The target is muconolactone Delta-isomerase from Actinomycetes, an enzyme in the breakdown of aromatic compounds. The site combines strands, neighbouring loops and a short helical stretch, and the binder is a nanobody.

Target sequence: MEFLVRTENLLPPETSDETRERLRAAERERAQQLRAAGTLKRLWRVPGRNATVGLYEAEDPAVLHEALTSLPMWKWMDVRVEALATHPQER

Starting nanobody: EVQLVESGGGLVQPGGSLTLSCAASGFTISDYYMAWYRQAPGKKRELVAGIGSGGRLLYMDSVKGRFTISRDNAKNSVYLQMNSLRAEDTAVYYCAAGGSGGLPLEYWGQGTLVTVSS

Numbering runs sequentially along each chain and follows no antibody scheme. At the start, the binder's CDR2 backbone hydrogen-bonds to target Asp78, while binder Tyr33, Arg56 and Leu58 gather around target Leu10. All structures and effects on binding here are computed, not measured in a laboratory.

Problem: In your view, is p.Leu58Ile in the binder a gain or a loss for binding?

Solution: Seemingly a gain, by prediction, and this mutant becomes the running best. Leucine and isoleucine at this CDR2 position both rest against target Leu10 and Trp76. Branching nearer the backbone may suit that hydrophobic patch, but the unchanged contacts do not explain the gain.

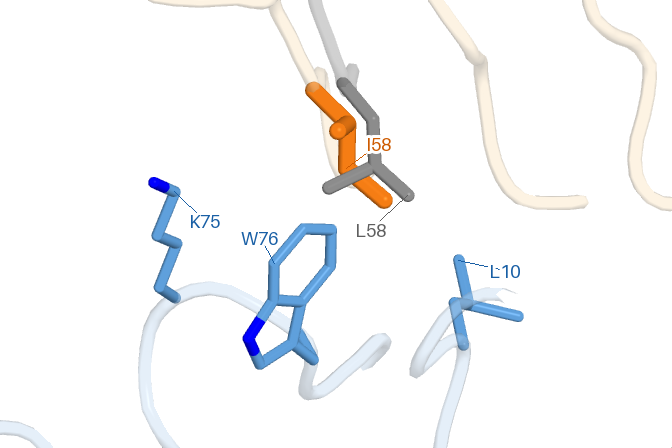
The p.Leu58Ile change, with the old side chain gray, the new one orange, and target Leu10, Lys75 and Trp76 blue. Here and below, any dashes link polar atoms that lie close in one sampled model; only those that persist from model to model count as bonds in the text.

Problem: Is p.Gly54Ser likely to strengthen binding?

Solution: Yes, it is predicted to, and the change is kept. Serine preserves this CDR2 position's backbone hydrogen bond to target Asp78, lies against Asp78 and Arg80, and hydrogen-bonds to Arg80. Binder Ser53 loses its own bond to Arg80, while binder Arg56 gains contact with target Lys75. A side chain here probably uses strand surface that glycine leaves uncovered.

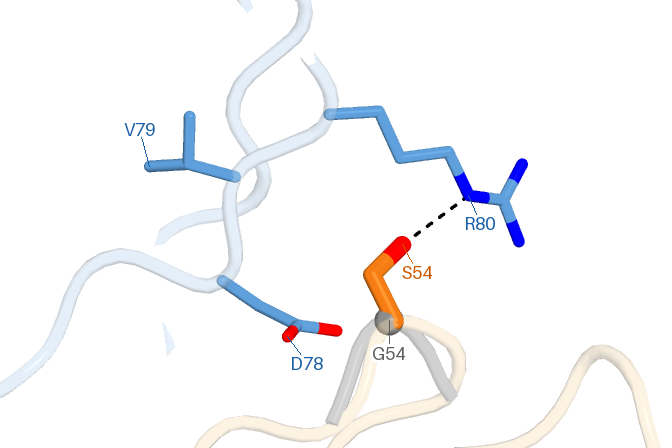
The p.Gly54Ser change beside target Asp78, Val79 and Arg80.

Problem: Does p.Gly52Tyr strengthen the binder's hold on the target?

Solution: No, predicted binding gets far weaker, and the running best stands. Gly52 in CDR2 just grazes target Leu10 and Asp78, and with tyrosine the binder cannot be placed reliably. There is probably no room for a ring so close to the backbone bonds with Asp78.

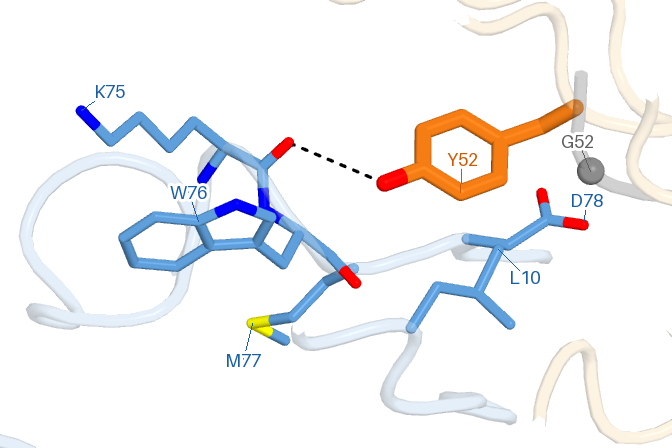
The p.Gly52Tyr change with target Leu10, Trp76, Met77 and Asp78.

Problem: Would you expect p.Gly101Leu to loosen the binder's hold?

Solution: Yes, the modelled hold loosens greatly, so glycine stays. This CDR3 glycine lightly touches target Asn9 and Asn50, whereas leucine only brushes Asn50. The added bulk buys no packing and may disturb a loop shape that glycine adopts easily.

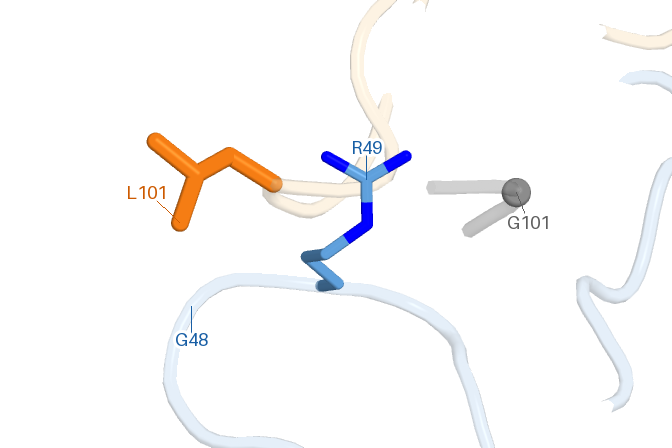
The p.Gly101Leu change near target Gly48 and Arg49, with the old binder laid onto the new pose.

Problem: Is the binder improved by p.Gly99Leu?

Solution: It appears not; predicted binding is about the same, and the change is dropped. Gly99 in CDR3 has no lasting target contact, while leucine makes a backbone hydrogen bond to target Arg49. That bond does not involve the new side chain and brings no evident benefit.

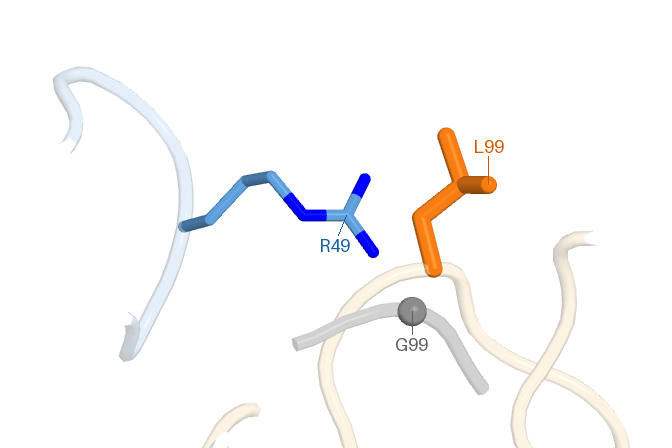
The p.Gly99Leu change beside target Arg49.

Problem: Would you call p.Ser54Tyr/p.Gly98Ser a gain or a loss for binding?

Solution: Seemingly a gain in computed binding, and both changes enter the running best. Binder Tyr54 keeps the backbone bond to target Asp78 and gives up serine's bond to Arg80, but spreads across target Arg6, Glu8, Asp78, Val79 and Arg80. An aromatic ring is well suited to lying on long side chains such as arginine's.

Position 98 in CDR3 has no steady target contact before or after. Elsewhere, binder Arg56 bonds to the backbone of target Lys75 but leaves Leu10, the backbone of binder Gly99 bonds to target Arg49, and binder Leu103 meets target Pro13. The contacts suggest a role for the tyrosine, but neither change can take the credit alone.

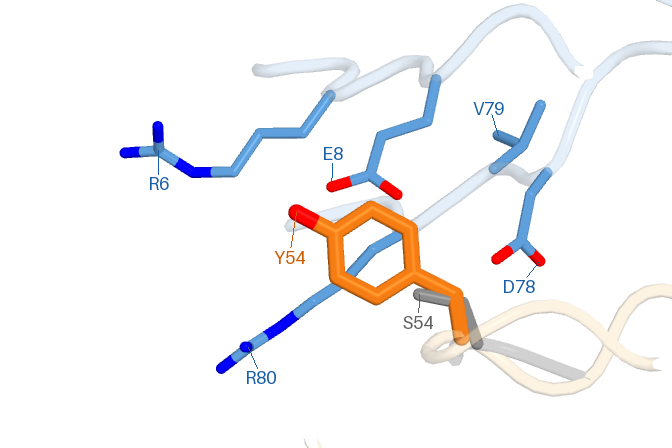
The p.Ser54Tyr change with target Arg6, Glu8, Asp78, Val79 and Arg80.

Problem: On this new background, is p.Gly99Leu likely to strengthen binding?

Solution: No, it is predicted to be neutral, and glycine remains. Leucine leans on target Arg49 in place of glycine's backbone bond. Binder Gly101 gains a bond to target Asn50 and binder Arg56 regains target Leu10, but binder Ser53 and Tyr54 lose target Glu8, and binder Leu103 loses target Pro13. The gains and losses plausibly cancel.

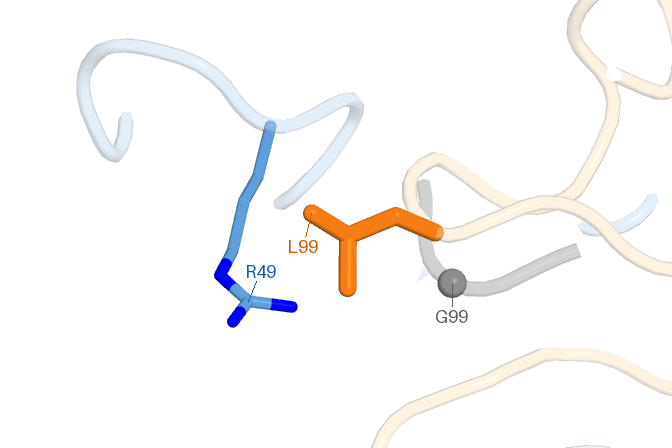
The p.Gly99Leu change with target Arg49.

Problem: Does p.Ser53His/p.Ser100His strengthen the hold on the target?

Solution: No, modelled binding stays roughly where it was, and neither change is kept. In CDR2, His53 repeats serine's bonds to target Glu8 and Asp78 and adds packing against Glu8. In CDR3, His100 pairs backbone to backbone with target Asn50, where serine only skims Gly48 and Asn50. Binder Arg56 loses its packing against target Met77. The histidines seem to offer little that serine cannot, though their separate effects are unknown.

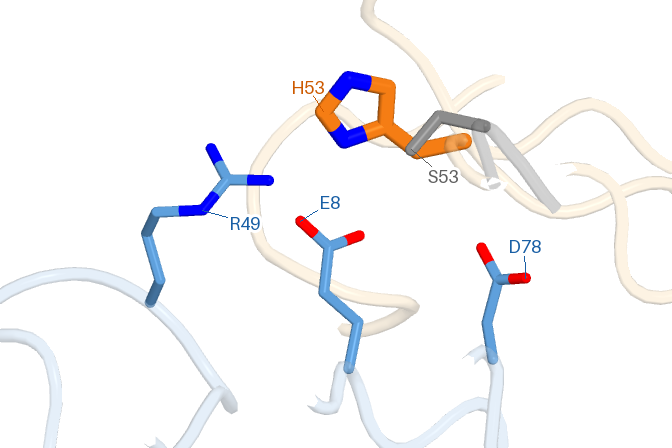
The p.Ser53His change with target Glu8, Arg49 and Asp78.

Problem: Would you expect p.Pro104Arg to loosen the binder's hold?

Solution: No, the predicted hold tightens, making this mutant the running best. The CDR3 proline has no steady target contact, and arginine only brushes target Pro13. Packing against Pro13 passes from binder Leu103 to Leu105. Removing proline's backbone constraint may let the loop settle better, since the arginine's own contact explains little.

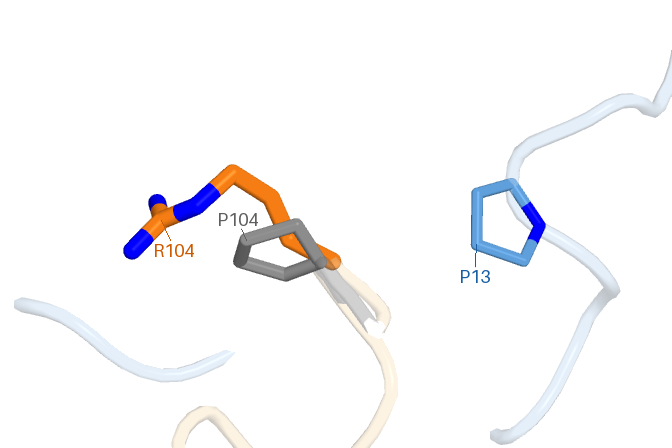
The p.Pro104Arg change near target Pro13.

Problem: Is the binder improved by p.Tyr33Leu?

Solution: It appears not; computed binding worsens sharply, and tyrosine stays. Either residue at this CDR1 position sits against target Leu10. With leucine, binder Ser100 loses the backbone pairing with target Asn50 that it has in the running best, framework Leu47 shifts from target Trp76 to Pro12, and binder Arg56 reaches Leu10. The broad ring may seat the whole binder in a way that a smaller hydrophobic group cannot.

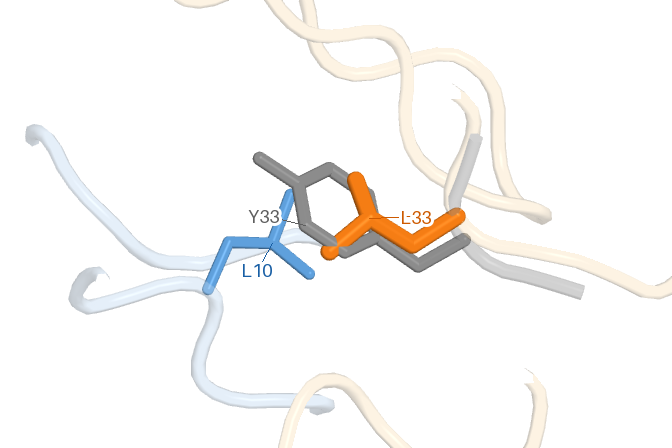
The p.Tyr33Leu change beside target Leu10.

Problem: Is p.Tyr33Glu a gain or a loss for binding, in your view?

Solution: Seemingly a large loss, by prediction, so the running best is unchanged. Tyrosine covers target Leu10, whereas the glutamate mutant yields no trustworthy complex. A carboxylate is costly to strip of water and is probably a poor partner for that leucine.

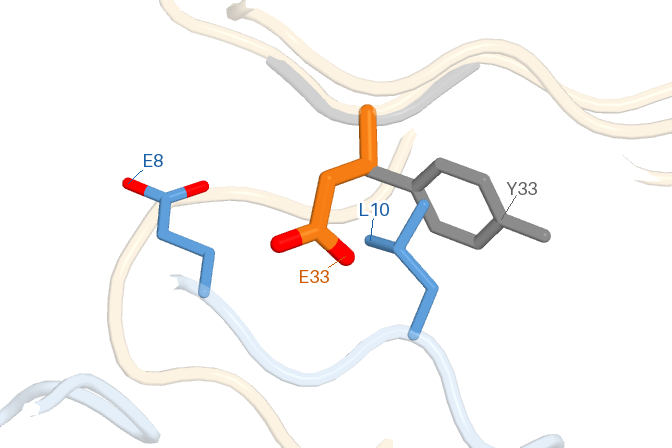
The p.Tyr33Glu change with target Glu8 and Leu10.

Problem: Is p.Gly52Leu likely to strengthen binding?

Solution: No, it is expected to weaken it severely, and is discarded. Glycine's light touch on target Leu10 and Asp78 gives way to an uncertain binding arrangement. An aliphatic side chain fails here as the aromatic one does, which suggests a need for space or for glycine's backbone freedom.

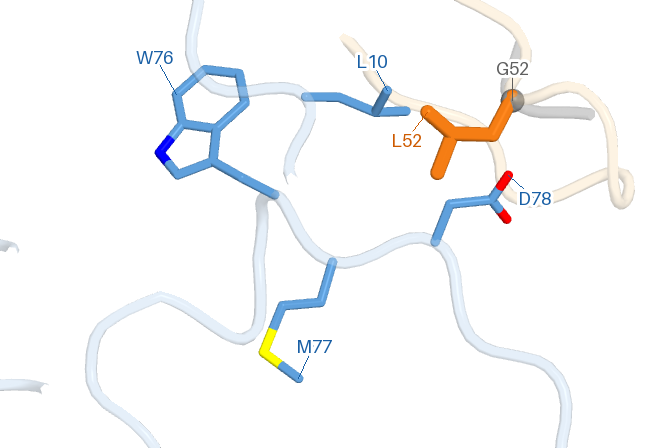
The p.Gly52Leu mutant laid onto the earlier design's pose, with target Leu10, Trp76, Met77 and Asp78.

Problem: Does p.Gly101Thr strengthen the binder's grip?

Solution: No, predicted binding gets weaker, and glycine is retained. In the running best, Gly101 lies lightly against target Glu8, Asn9, Leu10, Arg49 and Asn50. Threonine contacts target Gly48 and takes over the Asn50 backbone pairing from binder Ser100, while the bond to Arg49 moves from binder Gly99 to Ser100. The loop appears to slip by a residue, perhaps because threonine, like leucine, cannot fit where glycine sits.

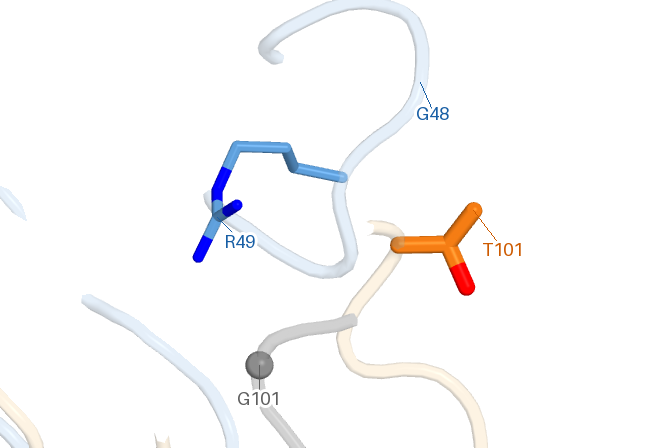
The p.Gly101Thr change near target Gly48 and Arg49, with the old binder laid onto the new pose.

Problem: Would you expect p.Gly52Gln/p.Tyr54Asp to loosen the binder's hold?

Solution: Yes, the computed hold loosens greatly, and neither change is kept. No dependable complex emerges, so the new contacts are unknown. Glutamine may crowd target Leu10 and Asp78, while aspartate removes the ring from the strand surface and brings negative charge near Asp78. Either could be responsible.

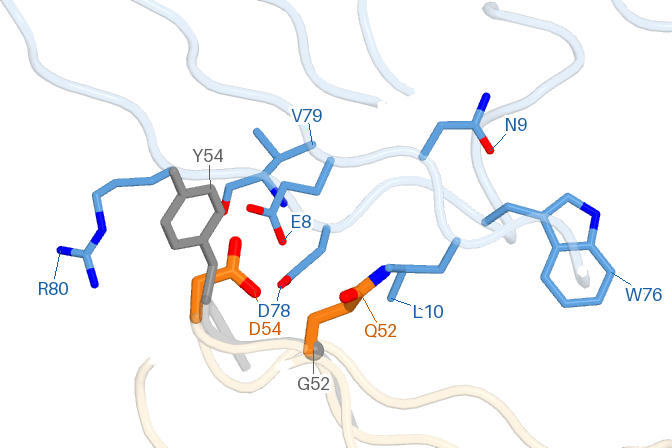
The p.Gly52Gln/p.Tyr54Asp mutant laid onto the earlier design's pose, with target Glu8, Leu10, Trp76, Asp78 and Arg80.

Problem: Is the binder improved by p.Ser100Trp?

Solution: It appears not; modelled binding worsens, so serine stays. Tryptophan touches target Glu8, Val46, Arg49 and Ala51 and hydrogen-bonds to Glu8 and, through its backbone, Arg49. However, binder Ser53 and Gly99 lose their bonds to those same partners, and the pairing with target Asn50 moves to binder Gly101. The new contacts seem to displace an arrangement that serves better.

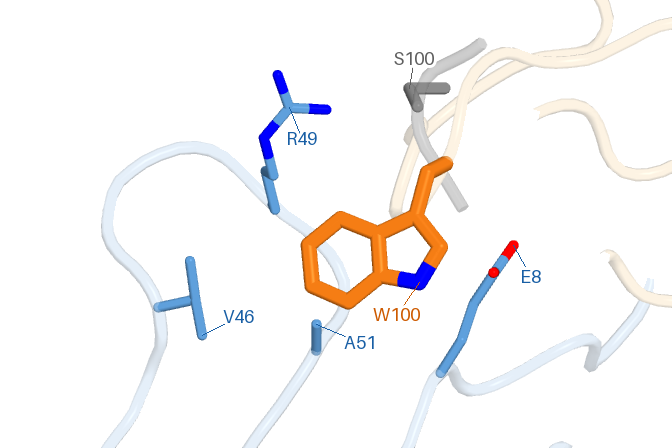
The p.Ser100Trp change with target Glu8, Val46, Arg49 and Ala51.

Problem: Would you judge p.Tyr54Lys a gain or a loss for binding?

Solution: Seemingly a large loss in predicted binding, and tyrosine remains. Its ring lies across target Arg6, Asp78, Val79 and Arg80, while the lysine mutant finds no reliable placement. Lysine lacks the flat packing surface, and the nearby target arginines may repel its charge.

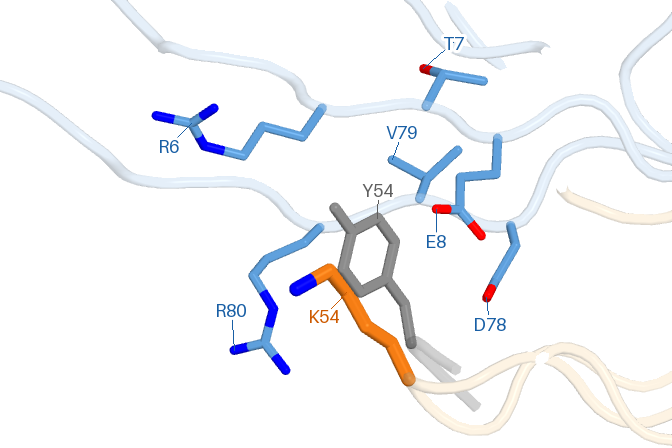
The p.Tyr54Lys mutant laid onto the earlier design's pose, with target Arg6, Glu8, Asp78, Val79 and Arg80.

The best design overall is p.Gly54Tyr/p.Leu58Ile/p.Gly98Ser/p.Pro104Arg relative to the start, and it is predicted to bind far better, with a confidently modelled interface.

Its sequence: EVQLVESGGGLVQPGGSLTLSCAASGFTISDYYMAWYRQAPGKKRELVAGIGSYGRLIYMDSVKGRFTISRDNAKNSVYLQMNSLRAEDTAVYYCAASGSGGLRLEYWGQGTLVTVSS

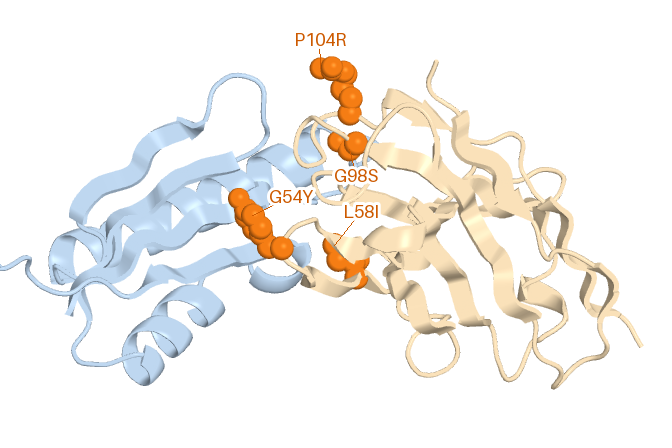
The final complex, with the target pale blue, the binder pale orange and the side chains that differ from the start as orange spheres.

The predictions favor a binder anchored by CDR2, with the backbone of residues 53 to 56 hydrogen-bonding to target Asp78. They favor glycine at binder position 52, a hydrogen-bonding residue at 53 for target Glu8, and tyrosine at 54 across the strands. Binder Arg56, never varied here, bonds to the backbone of target Trp74, Lys75 and Met77. The hydrophobic patch of target Leu10 and Trp76 is best served by isoleucine at binder position 58, with tyrosine at 33 against Leu10.

In CDR3, the predictions favor small residues that bring the backbone up to target Arg49 and Asn50: glycine suffices at 99, serine suffices at 100, and glycine is preferred at 101. Arginine does better than proline at 104, with binder Leu105 against target Pro13. The binder changes to avoid are bulk at 52 or 101, tryptophan at 100, lysine at 54, and leucine or glutamate in place of Tyr33.